# Design review: a nanobody against a DUF493 domain-containing protein

The starting design was a 119-residue nanobody (VHH), modelled with its CDR2 and CDR3 loops lying against a DUF493 domain-containing protein from an Anaerolineaceae bacterium. All structures and changes in binding described here came from computation, and none was checked by experiment.

Target: MDEQSQPQLEFPLLFPLRIIGEEAEDFEEFVLEIVRRHVPDLLSENVVSRLSREQRYRSISVEFIAQNRAQVDNLCQELSQHKRIKMLL

Starting design: EVQLQESGGGLVQAGGSLRLSCAASGRTFSIALTGWFRQAPGKEREFVAEIRKILGFTYYADSVKGRFTISRDNAKNTVYLQMNSLKPEDTAVYYCAAVGEDEFEYAYWGQGTQVTVSS

In silico complex, binder last:
Amino acid sequence: MDEQSQPQLEFPLLFPLRIIGEEAEDFEEFVLEIVRRHVPDLLSENVVSRLSREQRYRSISVEFIAQNRAQVDNLCQELSQHKRIKMLL
Amino acid sequence: EVQLQESGGGLVQAGGSLRLSCAASGRTFSIALTGWFRQAPGKEREFVAEIRKILGFTYYADSVKGRFTISRDNAKNTVYLQMNSLKPEDTAVYYCAAVGEDEFEYAYWGQGTQVTVSS
């Protein structure tokens, strides 16, 4: 976060998040189960799945209207607790 | 293409403080994550801290929690690592690294800056 020049965030706002882990058949379902607990109205059209060039990693990109900072903090905290999730962007 | 340049390393006594800087140039708007890693002689490179572009979320290795703080100044395209209560075991070459928006791992690396903590 910018220490001095970051505008104060005003919610609701559109929040993009990329969730990266090792490729597995159930990775998208695993990720989306967690995301939907925090974003129950997540639209399937706002979910994009991509493989890395070498097909070792998969990213799930989600975009949603975040209502407040706590929603984002709680989502990212839960995602970060799972070893299958290597990186949040 | 992103270029990273570390600075601020040096020699400091145990218990002291040092601030490292990581200046980014090039396509800096595409950086999604910036982190610090370190490598001591004879050891593998280890993660130290990272800061995400989105809302500035931070994460720290257990060994540095409470002593190190990562922060960002977007106006200067610079990420800092404030290192307090330094210990001899913090002695290492510190590397800045970044993940771009389309990447799946740390892809851009600086050349490193030496931090030496004396007893």

Residues are numbered sequentially along each chain, not by an antibody scheme.

In CDR2, the binder's I54 rested on target P16, L55 on target L9 and F15, and F57 on target F15, R69 and V72. L33 in CDR1, with V99 and Y106 in CDR3, covered the target's strand residues M87 and L89. Within CDR3, E101 and E103 made backbone hydrogen bonds to target R18, D102 formed a salt bridge with target R50, and F104 lay among the target's I20, R50 to S52 and Y57 to S59. The binder's framework residue D73 sat near a like charge, target D2.

Each variant carried one substitution and was compared with the current lead, initially the starting design.

## 1. L55G

The first variant removed the side chain of L55 in CDR2, which had rested against target L9 and F15. The substitution was predicted to be harmless but brought no gain, so the starting design remained the lead.

The glycine only grazed target L9 and R69, and the binder shifted its pose. That adjustment may have compensated for the lost hydrophobic contact.

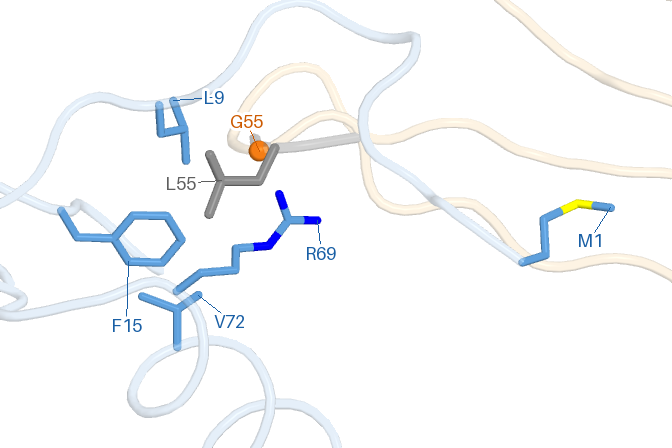
L55G near target L9, F15, R69 and V72, with the old side chain in gray, the new one in orange and target residues in blue, as in all close-ups. The close-ups each come from a single predicted structure, whose polar contacts are dashed; only those that persist from model to model count as bonds in the text.

## 2. R52M

R52 in CDR2, which made only a glancing contact with target L89, was replaced by methionine. Predicted affinity was higher, and this variant became the current lead.

M52 settled against target L88 and L89. Elsewhere, the binder's Y59 gained contact with target S80, while its F57 lost contact with target R69. A flexible, uncharged side chain probably suited these leucines better than arginine, whose charge is costly to bury.

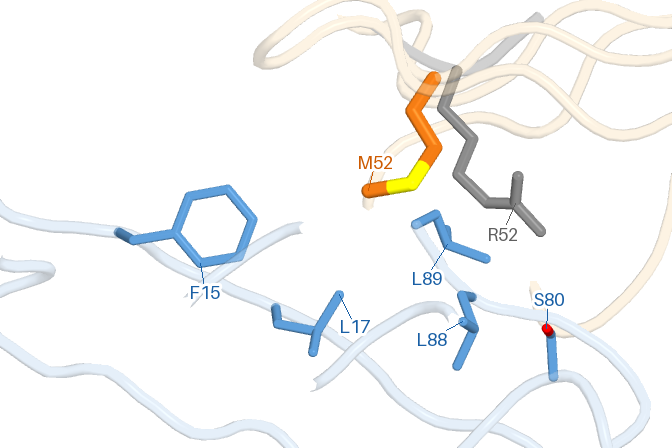
R52M with target F15, L17, S80, L88 and L89.

## 3. L55F

In the new lead, L55 touched target L9, F11, F15, R69 and V72 and had a backbone hydrogen bond to R69. Exchanging it for phenylalanine left predicted affinity about the same, and the substitution was not kept.

The ring reached target L9, L13 and F15, but the contacts with F11, R69 and V72 disappeared, including the hydrogen bond. The larger side chain seemed to trade one set of contacts for another.

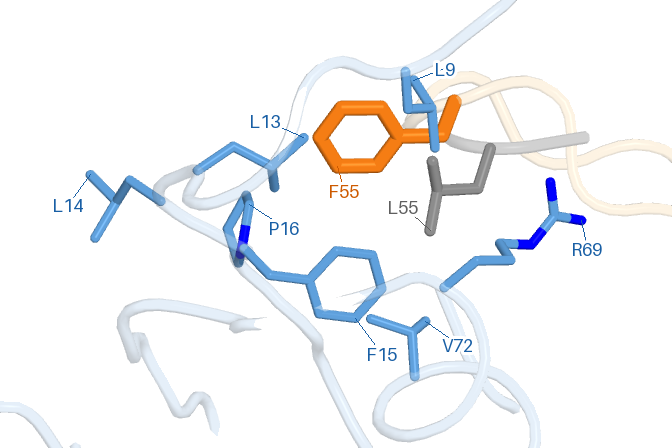
L55F among target L9, L13, L14, F15, P16, R69 and V72.

## 4. G100L

G100 in CDR3, just brushing target R18 and L89, was changed to leucine. This was predicted to be neutral, and the lead kept its glycine.

L100 made only slight contact with target R18, while the binder's Y59 picked up target L88. The position evidently had room for leucine but offered it little surface to bury.

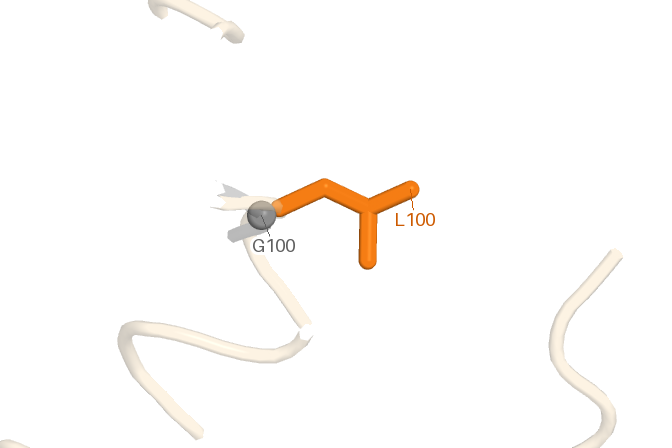
G100L, with no target residue near enough to be drawn.

## 5. L55G

Glycine was tried at position 55 again, now alongside M52, removing the leucine that touched target L9, F11, F15, R69 and V72. The substitution was expected to help, and the current lead now carried R52M and L55G.

G55 kept only the backbone hydrogen bond to target R69, so the contacts alone did not explain the gain. Glycine may have let the loop sit more comfortably once M52 was in place. The same substitution had been neutral in the starting design, so its value appeared to depend on the rest of CDR2.

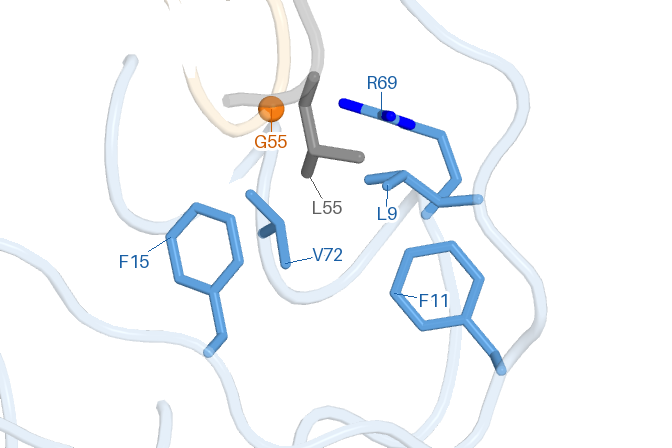
L55G with target L9, F11, F15, R69 and V72.

## 6. V99S

Serine replaced V99, a CDR3 residue lying against target M87 and L89. The change was predicted to be very harmful and was discarded.

The variant could not be placed reliably on the target, so its contacts were unknown. A small, polar serine would probably cover this hydrophobic patch poorly and leave a hydroxyl without a good partner.

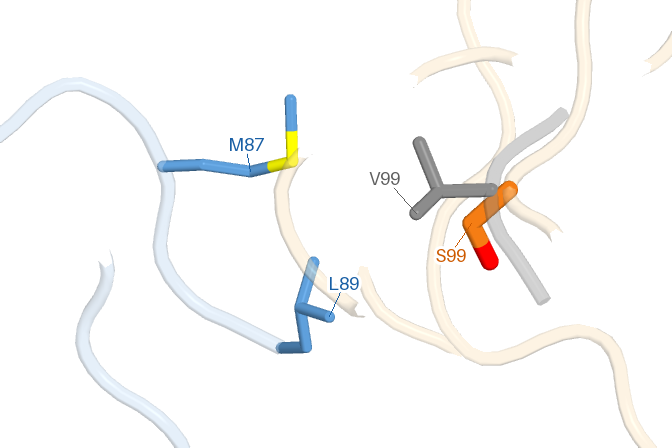
V99S near target M87 and L89, with the variant laid onto the earlier design's pose.

## 7. L33Y

L33 in CDR1, which also contacted target M87 and L89, became tyrosine. Predicted affinity was far lower, and leucine stayed.

Modelling gave no dependable binding arrangement. A plausible cause was that a rigid aromatic ring was too bulky for the space leucine had filled.

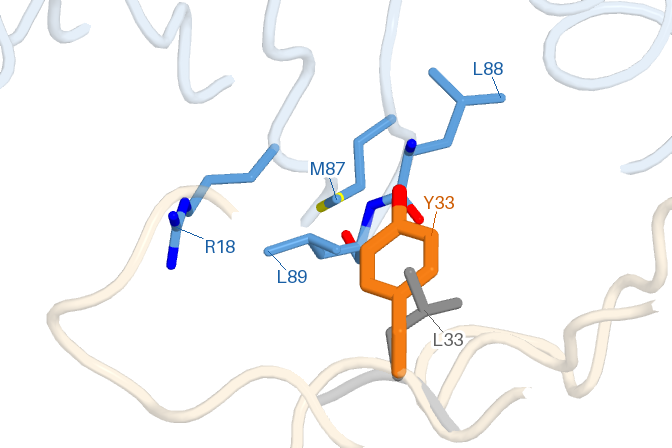
L33Y overlaid on the earlier design's pose, near target R18, M87, L88 and L89.

## 8. F104I

This variant put isoleucine in place of F104, the CDR3 residue nestled among target I20, R50, L51, S52, Y57, R58 and S59. It was expected to hurt binding severely, and the lead was unchanged.

The position of the binder became uncertain. Isoleucine is hydrophobic too, but it is shorter and branched, and probably could not span the surface that the flat ring had covered.

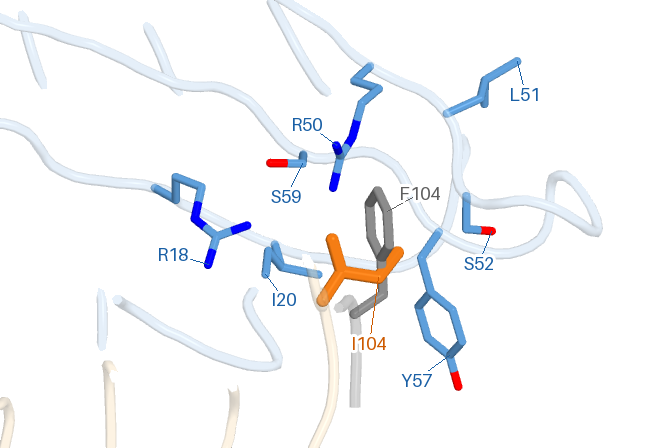
F104I with target R18, I20, R50, L51, S52, Y57 and S59.

## 9. E105L

E105 in CDR3, in light contact with target Y57 and M87, was changed to leucine. Predicted affinity was much lower, so the glutamate was retained.

No trustworthy complex emerged, and the glutamate's sparse contacts did not account for so large an effect. It may have supported the shape of CDR3 or complemented nearby positive charge, such as target K86.

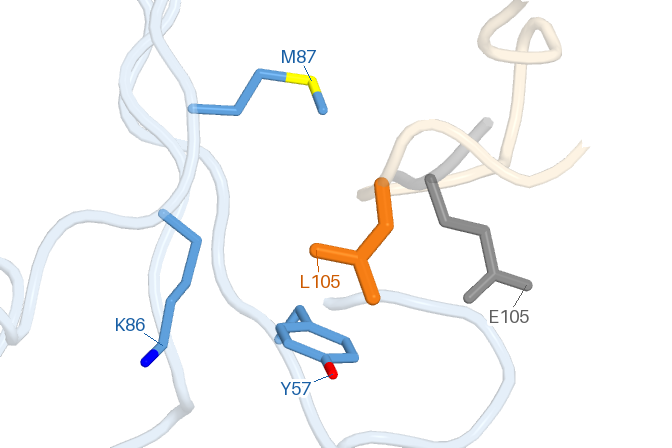
E105L near target Y57, K86 and M87.

## 10. D102I

D102 in CDR3, which in the current lead made a backbone hydrogen bond to target R50, was replaced by isoleucine. The substitution was predicted to be strongly harmful and was dropped.

The model no longer settled on a convincing pose. Isoleucine could in principle keep a backbone bond, but it removed a negative charge near the target's arginines. It also favors tight turns less than aspartate does, and either effect could have mattered.

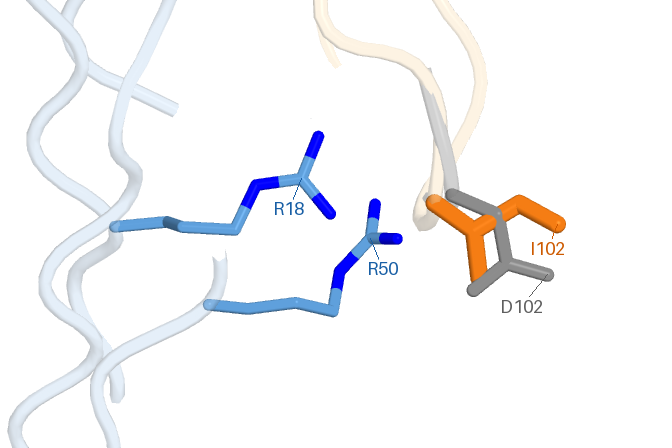
D102I near target R18 and R50.

## 11. G100I

G100, still at the fringe of target R18 and L89, was changed this time to isoleucine. Predicted affinity was far lower, and glycine remained.

There was no reliable pose to inspect. Since leucine had been tolerated, size alone was an unlikely cause. Isoleucine branches right next to the backbone and may have distorted CDR3, although the lead had also acquired G55 between the two tests.

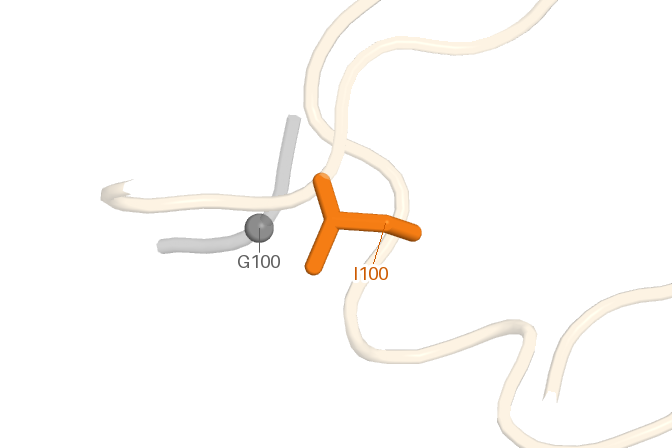
G100I, with no target residue within drawing range.

## 12. Y59K

Lysine replaced Y59 in CDR2, which had leaned on target S80. This was predicted to be helpful, and Y59K joined R52M and L55G in the current lead.

K59 only skimmed target K86, a like charge, so its own contacts offered no explanation. However, the binder's F57 gained contact with target L88. The benefit may have been indirect, with removal of the tyrosine ring letting F57 settle closer.

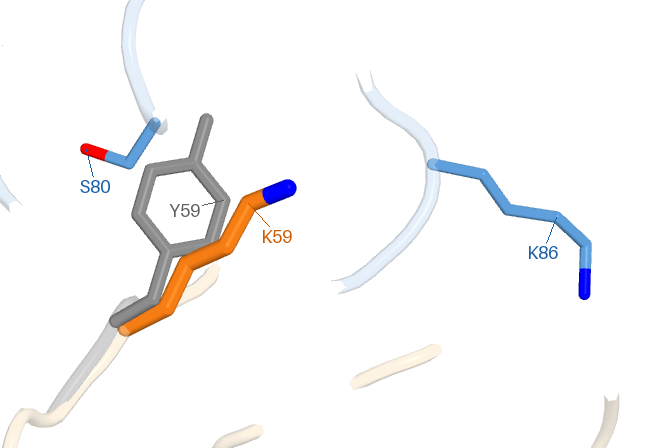
Y59K with target S80 and K86.

## 13. E103K

The charge was reversed at E103, a CDR3 residue with a backbone hydrogen bond to target R18. The variant was expected to hurt binding greatly and was set aside.

The hydrogen bond was gone, and K103 sat near the positive charge of target R53. The binder's F104 also lost contact with target R50, L51 and R58. Repulsion from this arginine-rich region probably displaced the loop and partly unseated the phenylalanine.

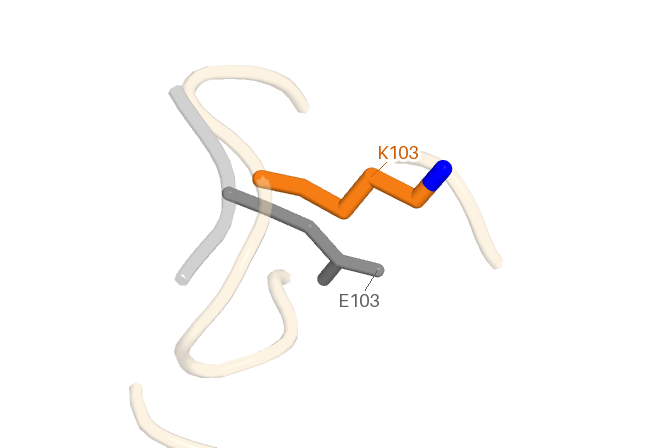
E103K, with no target residue close enough to appear.

## 14. G55L

Leucine was restored at position 55, where glycine had offered a backbone hydrogen bond to target R69. Predicted affinity was lower, and the lead kept G55.

L55 preserved the bond and added contact with target F15 and V72. Meanwhile, the binder's M52 lost target L17, and its I54 lost target F15. Leucine appeared to gain its contacts at its neighbors' expense, consistent with glycine being preferred once M52 was present.

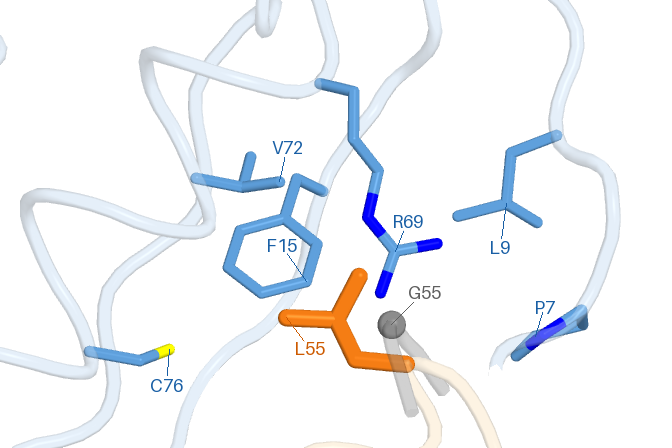
G55L among target P7, L9, F15, R69, V72 and C76.

## 15. A32I

A32 in CDR1, which sat against target L89, was enlarged to isoleucine. The substitution was predicted to be harmful and was not carried forward.

I32 still touched target L89 but found no new partner, and the binder's F57 lost contact with target L88. The added bulk may have nudged the binder away from this strand.

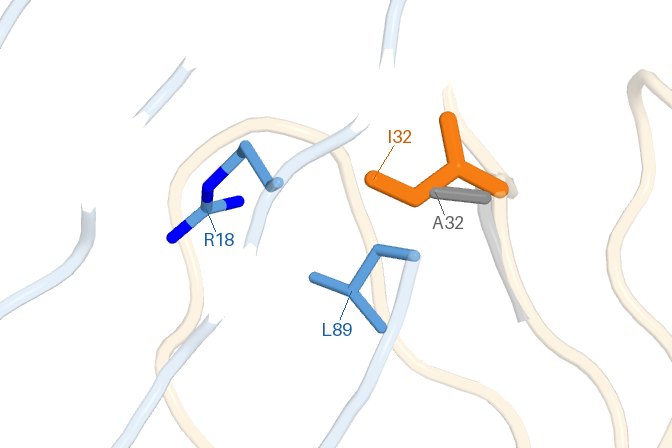
A32I with target R18 and L89.

## 16. F104P

Proline took the place of F104, whose ring contacted target I20, R50 to S52 and Y57 to S59. Predicted affinity was much lower, and phenylalanine stayed.

P104 reached only target I20 and Y57. The binder's E103 lost its backbone hydrogen bond to target R18 and instead lay against target R53, forming a salt bridge. That new pairing evidently could not make up for the losses. As with isoleucine, the missing ring was the likely problem, perhaps compounded by proline's constrained backbone.

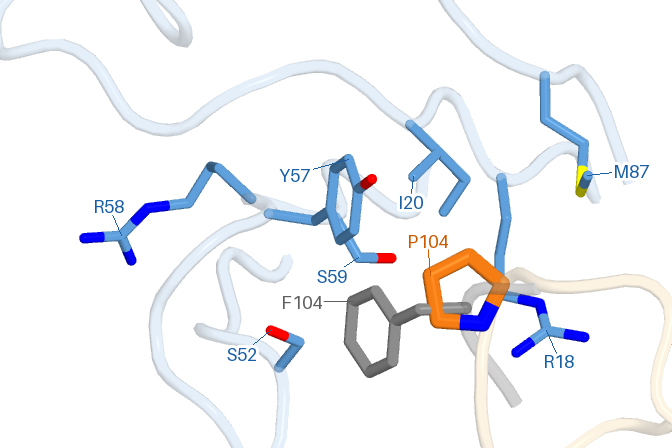
F104P with target R18, I20, S52, Y57, R58, S59 and M87.

## 17. L33F

L33, still against target M87 and L89, was changed to phenylalanine. This was expected to hurt badly, and the lead stood.

The binder could not be positioned with confidence. Phenylalanine lacks tyrosine's hydroxyl yet also fared very poorly, which pointed to the ring's size and shape as the shared difficulty.

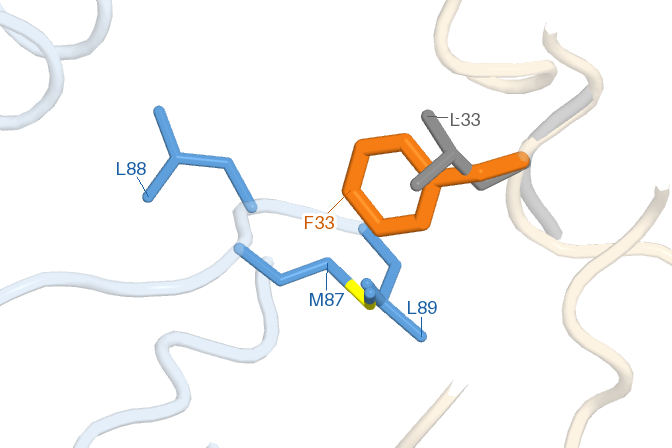
L33F near target M87, L88 and L89, superimposed on the earlier design's pose.

## The final design

The best design overall was variant 12, carrying R52M, L55G and Y59K, all in CDR2. Its predicted affinity was far higher than that of the starting design, and its interface was modelled with confidence.

Final design: EVQLQESGGGLVQAGGSLRLSCAASGRTFSIALTGWFRQAPGKEREFVAEIMKIGGFTKYADSVKGRFTISRDNAKNTVYLQMNSLKPEDTAVYYCAAVGEDEFEYAYWGQGTQVTVSS

M52 lay against target L17, L88 and L89, and I54 against target F15 and P16. The binder's F57 had moved to target L88 and the helical residues C76, Q77 and S80, while its framework residue S71 touched target S5.

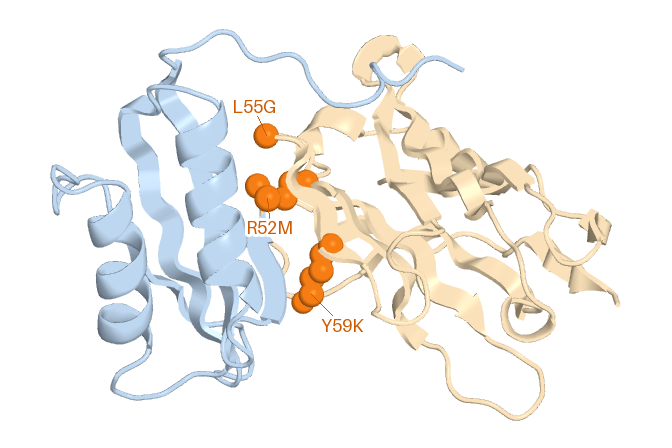
The whole final complex, with the target in pale blue, the binder in pale orange and the side chains that differ from the start as orange spheres.

## What this target wants from a binder

The predictions favored closely fitted hydrophobic side chains over the target's M87, L88 and L89: on the binder, a small A32, aliphatic L33 and V99, and a flexible, uncharged M52. I54, F57 and Y106 also contributed contacts but were never varied. In CDR3, the models favored an aromatic ring at 104 for the surface around target I20 and Y57, flanked by acidic D102, E103 and E105, with backbone hydrogen bonds from E101 and E103 to target R18. With M52 present, they preferred glycine at 55, and lysine over tyrosine at 59.

The predictions argued against extra bulk at binder position 32, aromatic rings at 33, serine at 99, isoleucine at 100, hydrophobic replacements at 102 or 105, a positive charge at 103, and loss of the ring at 104.